An arginine on one of the target's helices drew both antibody chains together, pairing with a glutamate while neighbouring side chains closed around it. The target was an AlpA family phage regulatory protein, and the binder an antibody Fv, its heavy chain (HC) and light chain (LC) each numbered sequentially.

Target sequence: MSTTFISPTPEQRLQVLRNYGEQGDRLVRERERQRITSISRSTAWKLEQVGKFPQRKSIGLKSCGWLLSDLLCWINER

Starting design: VH: QVQLVQSGAEVKKPGASVKVSCKASGYTFTKYITNWVRQAPGQGLEWMGEIYPEDGEAYYDEKFQGRVTMTRDTSISTAYMELSRLRSDDTAVYYCARYGPASGFAFDYWGQGTTVTVSS VL: DIQMTQSPSFLSASVGDRVTITCRASQSVSSRLAWYQQKPEKAPKRLIYKASTLQSGVPSRFSGSGSGTEFTLTISSLQPEDFATYYCQQIYSDSLTFGQGTKLEIK

Here is the predicted structure of the unmutated complex.
Amino acid sequence: MSTTFISPTPEQRLQVLRNYGEQGDRLVRERERQRITSISRSTAWKLEQVGKFPQRKSIGLKSCGWLLSDLLCWINER
Amino acid sequence: QVQLVQSGAEVKKPGASVKVSCKASGYTFTKYITNWVRQAPGQGLEWMGEIYPEDGEAYYDEKFQGRVTMTRDTSISTAYMELSRLRSDDTAVYYCARYGPASGFAFDYWGQGTTVTVSS
Amino acid sequence: DIQMTQSPSFLSASVGDRVTITCRASQSVSSRLAWYQQKPEKAPKRLIYKASTLQSGVPSRFSGSGSGTEFTLTISSLQPEDFATYYCQQIYSDSLTFGQGTKLEIK
Repeated sequence: MSTTFISPTPEQRLQVLRNYGEQGDRLVRERERQRITSISRSTAWKLEQVGKFPQRKSIGLKSCGWLLSDLLCWINER
Repeated sequence: QVQLVQSGAEVKKPGASVKVSCKASGYTFTKYITNWVRQAPGQGLEWMGEIYPEDGEAYYDEKFQGRVTMTRDTSISTAYMELSRLRSDDTAVYYCARYGPASGFAFDYWGQGTTVTVSS
Repeated sequence: DIQMTQSPSFLSASVGDRVTITCRASQSVSSRLAWYQQKPEKAPKRLIYKASTLQSGVPSRFSGSGSGTEFTLTISSLQPEDFATYYCQQIYSDSLTFGQGTKLEIK
């Protein structure tokens, strides 16, 4: 059963990036997000609508992404 | 304990189709992506595509687009890969493999392989 | 498409030797790289994921390093059971490509 996604603390973000060998946080686009989370675009959208997935952020007028640390925390909490 | 068990060996003629099954046990089938990889005799590993069992979405490597169909039946935790219009160079061992968040961005469990022989 | 190039393609070494296999990506794959061992007539087995994390149950003589485009698998003291073919794989792009493999023979 999916749980509500709660924004990680700065300490949680640093730890998860370290655990996954990532040098720093960044915004991640859809295709990379799919690989990181192992869920389809439609499933991620559905979970986002009910607060069970990290909210996407605007990168520019036509694009969006997710914080890498949000995605990594989400997969750790599942 | 995690297990992926594939269907048995197949012998096919050029132009035919083959459908290989991969039955999962020991984990929640819908939480992991099922991938298909093949290996021609004496050759390396070649990724064919993946299926998200939760909703059945599939994505294929470009070289197989139009010939491969990946499906699943969640009631029996089974993934399928069907390759059509077979040629002799489709002779290979076909593997299914599990990928997901808990897998650490790699294929952690593999099926035993299914040998498909295409001969005229 | 990200091409993965392993070197060497073939390696012969003695029990006890230190062996290094390299994998080069045509563009960055971050740390999304895995190493697999495949013995004859068997499915591949995962050795390393996230470039450097050792799979549980894999002997500590195996290690991985690198990020971006250059990666290394090291076996610190080769054992007879390490005879196999080794593959790297990137899990970064849409098409998940493998290196061509490195066949390791024990003298």

That arginine was target R35, and its partner HC E50. Nearby, HC I33 and Y52 covered target S38, HC F105 lay against target Y20, I36, L72 and I75, and LC R32 formed salt bridges with target E22 and E32. All structures, and every verdict on whether a mutation strengthened, weakened or maintained binding, came from computation rather than experiment. Each design was built on, and compared with, the best so far, the incumbent.

## Design 1: HC Y52L

HC Y52, in CDR-H2, rested against target S38 and I39. With leucine there, the design was predicted to bind more tightly and became the incumbent. The leucine touched target S38 and S40, and HC E57 gained a hydrogen bond to target Q34. A smaller hydrophobic side chain may have let the loop settle more comfortably.

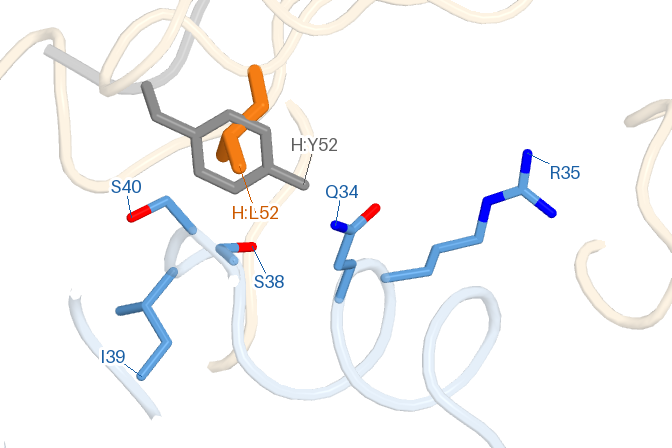
HC Y52L, with the old side chain in gray, the new in orange, and target Q34, R35 and S38 to S40 in blue. Here and below, any dashes link polar atoms that lie close in one sampled model; a bond that most other predictions lack is treated as absent in the text.

## Design 2: HC Y99K

Lysine replaced a CDR-H3 tyrosine that lay against target R35 and hydrogen-bonded to its backbone. The mutation was expected to hurt and was dropped. The lysine only grazed that arginine, the binder shifted, and HC E54 lost its hydrogen bonds to target S40. A positive charge was probably a poor neighbour for an arginine.

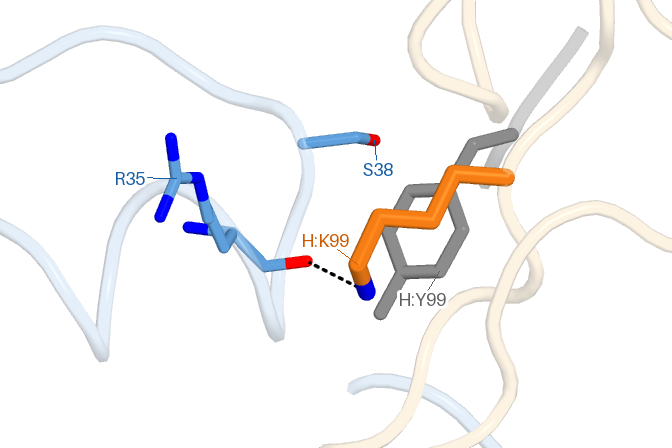
HC Y99K beside target R35 and S38.

## Design 3: HC I33F and LC D94E

HC I33, in CDR-H1, touched target R35 and S38, while LC D94, in CDR-L3, hydrogen-bonded to the same arginine through its own backbone. Together, the mutations were predicted to stabilize the complex, and both were kept. The phenylalanine extended the contact to target Q34, and the glutamate preserved the backbone bond. The broader ring was a plausible contributor, though this design could not separate the two.

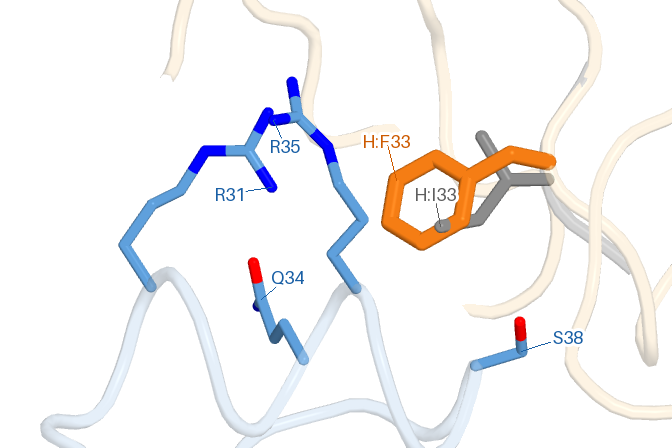
HC I33F with target R31, Q34, R35 and S38.

## Design 4: HC Y99K

The lysine mutation was tried on the new incumbent, where HC Y99 still leaned on target R35. This design was less likely to bind, by the model, and was set aside. Lysine again scarcely reached the arginine. LC E94 gained a salt bridge to target R31 and CDR-H3 exchanged several contacts, but these apparently did not repay the lost packing.

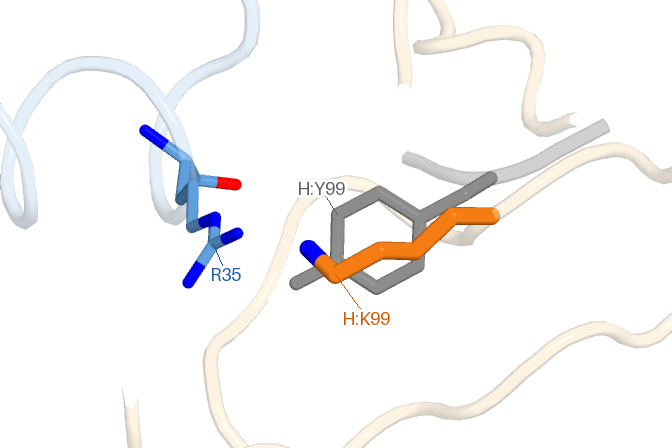
HC Y99K next to target R35.

## Design 5: HC L52W

Tryptophan replaced the leucine that spanned target S38, I39 and S40. Predicted binding was far weaker, so leucine stayed. The binder could not be placed reliably, leaving no contacts to interpret. Since leucine had also beaten tyrosine, the position probably had little room for a large ring.

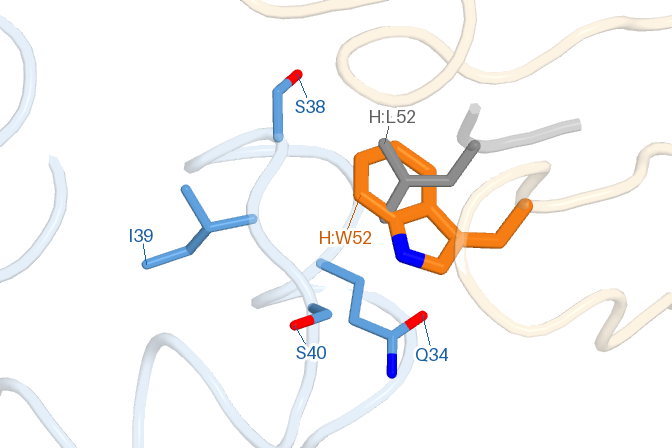
HC L52W with target Q34, S38, I39 and S40.

## Design 6: HC F33N and LC S30Y

HC F33 covered target Q34, R35 and S38, and LC S30, in CDR-L1, hydrogen-bonded to target E22 and the G21 backbone. The pair of mutations was predicted to destabilize the complex and was discarded. Asparagine held only target S38, with a hydrogen bond, while tyrosine traded the serine's bonds for contact with target R26. Either the reduced packing or the lost polar contacts could have been responsible.

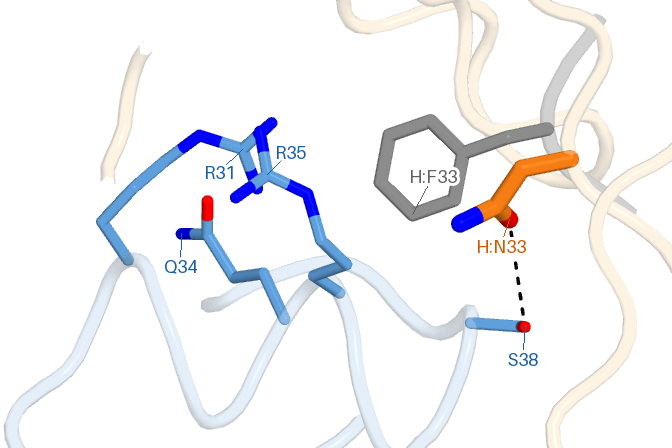
HC F33N among target R31, Q34, R35 and S38.

## Design 7: HC Y99L and HC S103T

Both mutations fell in CDR-H3, where Y99 touched target R35 and S103 had no consistent partner. The design was more likely to bind, by the model, and took over as incumbent. Leucine maintained the arginine contact, suggesting that uncharged bulk sufficed there. Threonine hydrogen-bonded to target E22 and touched target I36, a mixed surface suited to its hydroxyl and methyl groups. HC A102 also gained a backbone-to-backbone hydrogen bond with target I36. Neither mutation could be credited alone.

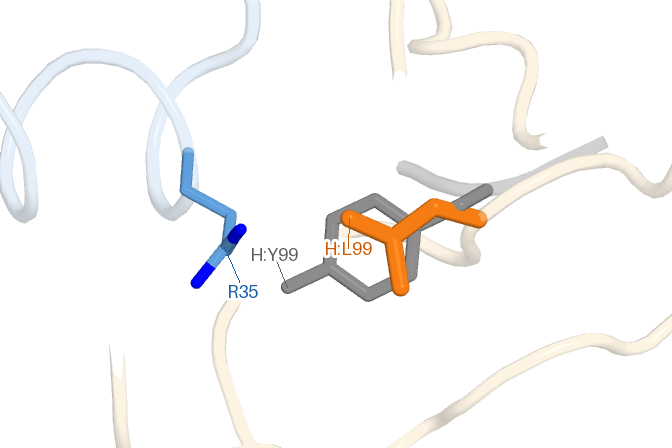
HC Y99L alongside target R35.

## Design 8: HC L52A and HC T103K

Alanine replaced the leucine lying along target S38 to S40, and lysine the threonine that engaged target E22 and I36. The combination was expected to hurt badly, and the incumbent stood. Alanine made no lasting contact, lysine moved to target Y20, and HC A102 lost its backbone bond to target I36. Disturbing two loops at once may have explained the size of the drop.

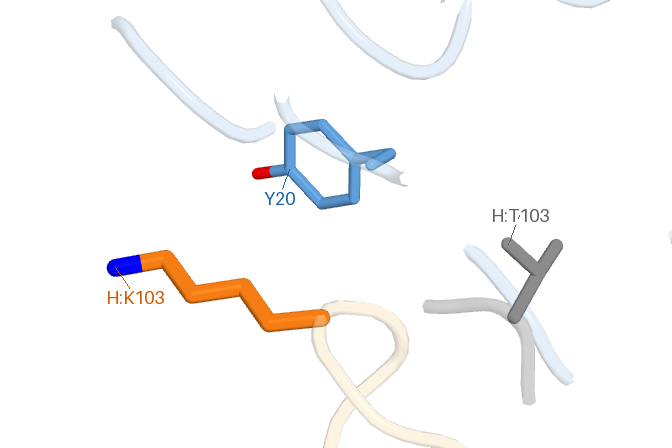
HC T103K near target Y20, with the old binder overlaid on the new pose.

## Design 9: HC E54I and HC T103V

HC E54, in CDR-H2, hydrogen-bonded to target S40 and T43, while HC T103 bonded to target E22 and touched I36. With both made hydrophobic, the design was predicted to bind far more weakly and was rejected. No dependable arrangement of the complex emerged. Neither new side chain could form hydrogen bonds, so at least one of those polar contacts probably mattered.

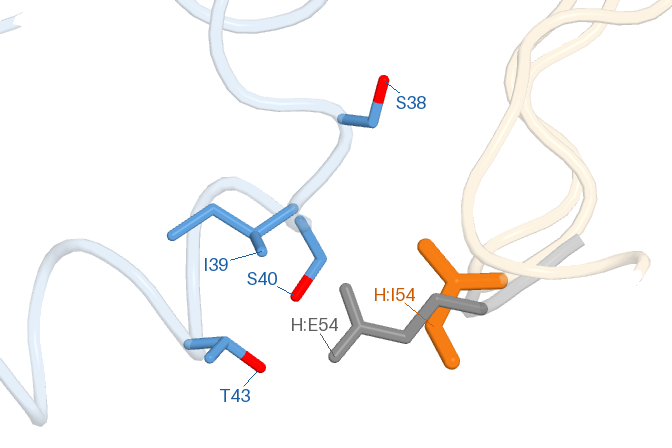
HC E54I with target S38, I39, S40 and T43.

## Design 10: HC F105W

This mutation enlarged a CDR-H3 ring that, in the incumbent, rested on target Y20. Modelled binding weakened, and phenylalanine was retained. The tryptophan lay against target I36 instead, perhaps because it could not fit where the smaller ring had sat.

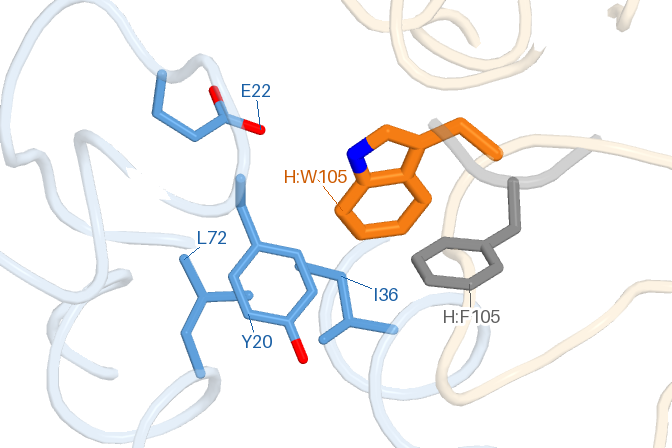
HC F105W amid target Y20, E22, I36 and L72.

## Design 11: HC G100K

Lysine replaced a CDR-H3 glycine that had no persistent contact with the target. The mutation was expected to help and was carried forward. The lysine found no steady partner either, although HC P101 gained contact with target S38, and LC S30 a hydrogen bond to the target G21 backbone. Replacing a flexible glycine may have restrained the loop, but the contacts offered no direct explanation.

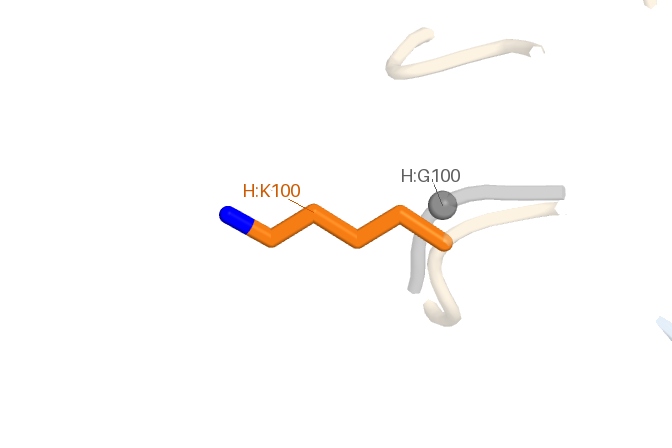
HC G100K, with no target residue near enough to be shown.

## Design 12: LC R32Q and LC K50R

LC R32 paired with target E22 and E32, though it also sat near the positive target R26. LC K50, in CDR-L2, touched target Y20 and hydrogen-bonded to the N19 backbone. The double mutant was predicted to bind more weakly and went no further. Glutamine lost the salt bridges, and the new arginine kept the tyrosine contact without the hydrogen bond. Those losses seemingly outweighed any relief from charge repulsion.

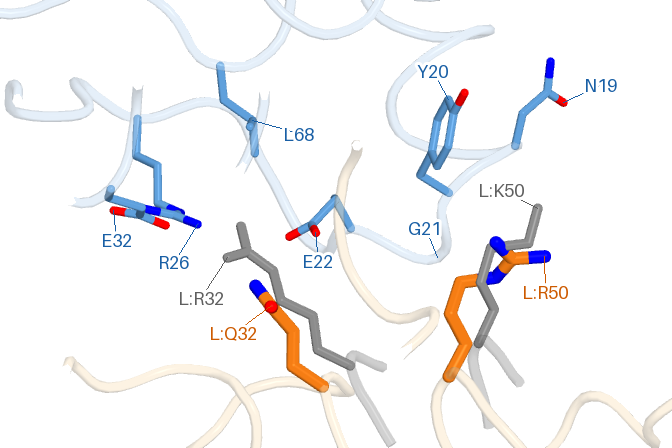
LC R32Q and LC K50R with target residues including N19, Y20, E22, R26 and E32.

## Design 13: HC A102W

Tryptophan replaced the CDR-H3 alanine that nestled against target Y20 and I75 and shared a backbone hydrogen bond with target I36. The mutation was predicted to destabilize the complex severely and was abandoned. The tryptophan still touched target I75, but its backbone bonded to target Y20 instead, and HC T103 lost its bond to target E22. The extra bulk probably pushed the loop out of position.

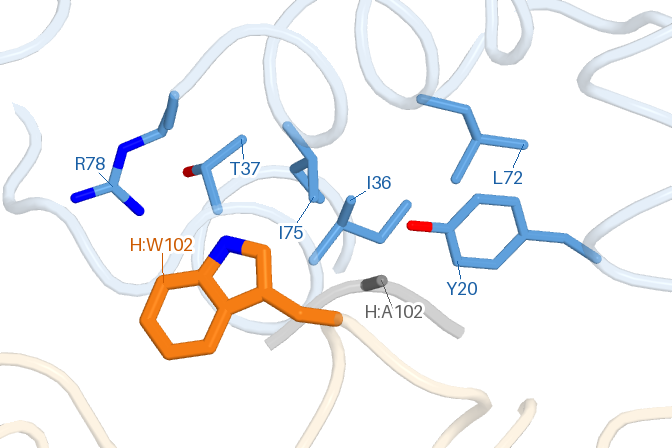
HC A102W with target residues including Y20, I36, L72 and I75.

## Design 14: HC Y59L and LC S30L

HC Y59, in CDR-H2, lay against target R31 and hydrogen-bonded to Q34, while LC S30 bonded to target G21 and E22. Leucine at both positions made binding less likely, by the model, and neither was kept. HC L59 still touched target R31, but LC L30 merely brushed target E22. The loss of hydrogen-bonding hydroxyls was the likely cost, though its division between the sites was unknown.

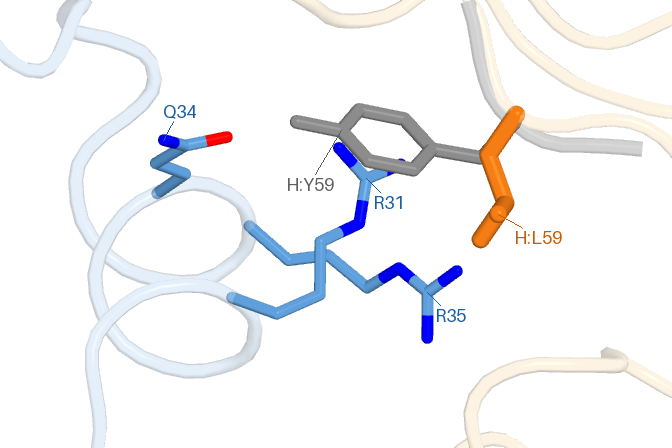
HC Y59L beside target R31, Q34 and R35.

## Design 15: HC P101N and LC S93Y

HC P101, in CDR-H3, sat against target S38, and LC S93, in CDR-L3, hydrogen-bonded through its backbone to target R35. The design was far less likely to bind, by the model, leaving the incumbent unchanged. Tyrosine preserved the backbone bond, but asparagine moved to target I36, HC L99 left target R35, and HC A102 left target Y20. Proline may have been holding CDR-H3 in shape, although crowding by the tyrosine could not be excluded.

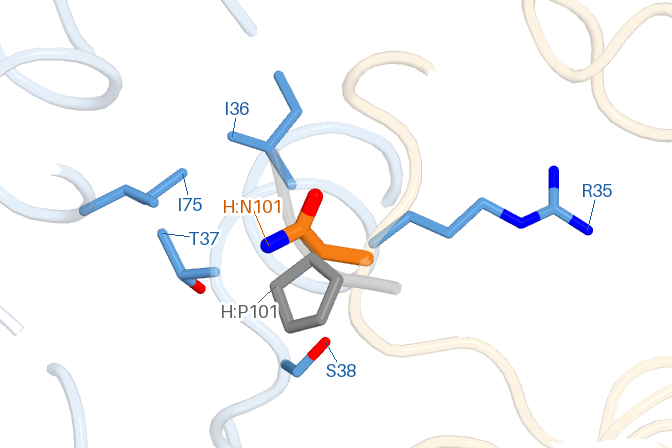
HC P101N with target R35 to S38 and I75.

## Design 16: HC F33V

Valine replaced the ring that stretched across target Q34, R35 and S38. The design was predicted to bind more weakly, so phenylalanine remained. Valine reached only target S38, and HC L52 lost contact with target I39. As a lone mutation, this supported the inference that the ring's breadth was useful in itself.

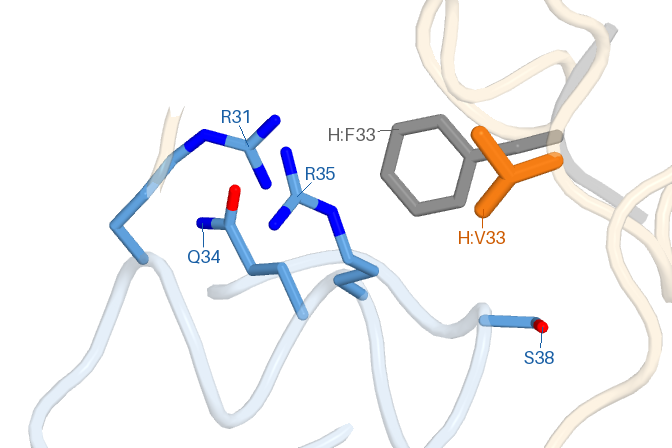
HC F33V facing target R31, Q34, R35 and S38.

## The final design

The best overall was design 11, carrying HC I33F, Y52L, Y99L, G100K and S103T with LC D94E. It was predicted to bind far more tightly than the starting design, and its interface was modelled with confidence.

Final sequence: VH: QVQLVQSGAEVKKPGASVKVSCKASGYTFTKYFTNWVRQAPGQGLEWMGEILPEDGEAYYDEKFQGRVTMTRDTSISTAYMELSRLRSDDTAVYYCARLKPATGFAFDYWGQGTTVTVSS VL: DIQMTQSPSFLSASVGDRVTITCRASQSVSSRLAWYQQKPEKAPKRLIYKASTLQSGVPSRFSGSGSGTEFTLTISSLQPEDFATYYCQQIYSESLTFGQGTKLEIK

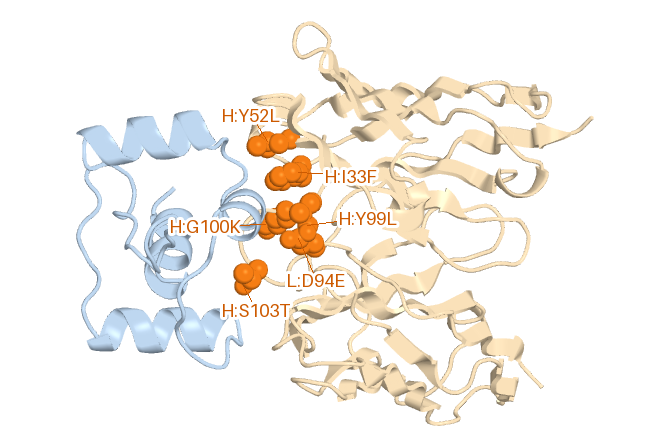
The final complex, with the target in pale blue, the binder in pale orange and the mutated side chains as orange spheres.

The predictions favored surrounding target R35 with an acidic partner at HC 50, a broad ring at HC 33 and uncharged packing at HC 99. Along target S38 to T43, they favored a medium hydrophobic side chain at HC 52 and a hydrogen-bonding one at HC 54. CDR-H3 fared best with lysine over glycine at 100, proline at 101, a small residue at 102, threonine at 103 and phenylalanine at 105. Hydroxyls at HC 59 and LC 30, arginine at LC 32 facing the target's glutamates, and lysine at LC 50 completed the preferred surface. The evidence for those four positions, and for HC 54, 101 and 103, came only from paired mutations, and HC 50 was never varied.

The changes to avoid, by the model, were lysine at HC 99, tryptophan at HC 52, 102 or 105, a small side chain at HC 33, and combinations that stripped the polar partners from target E22, Q34 or S40.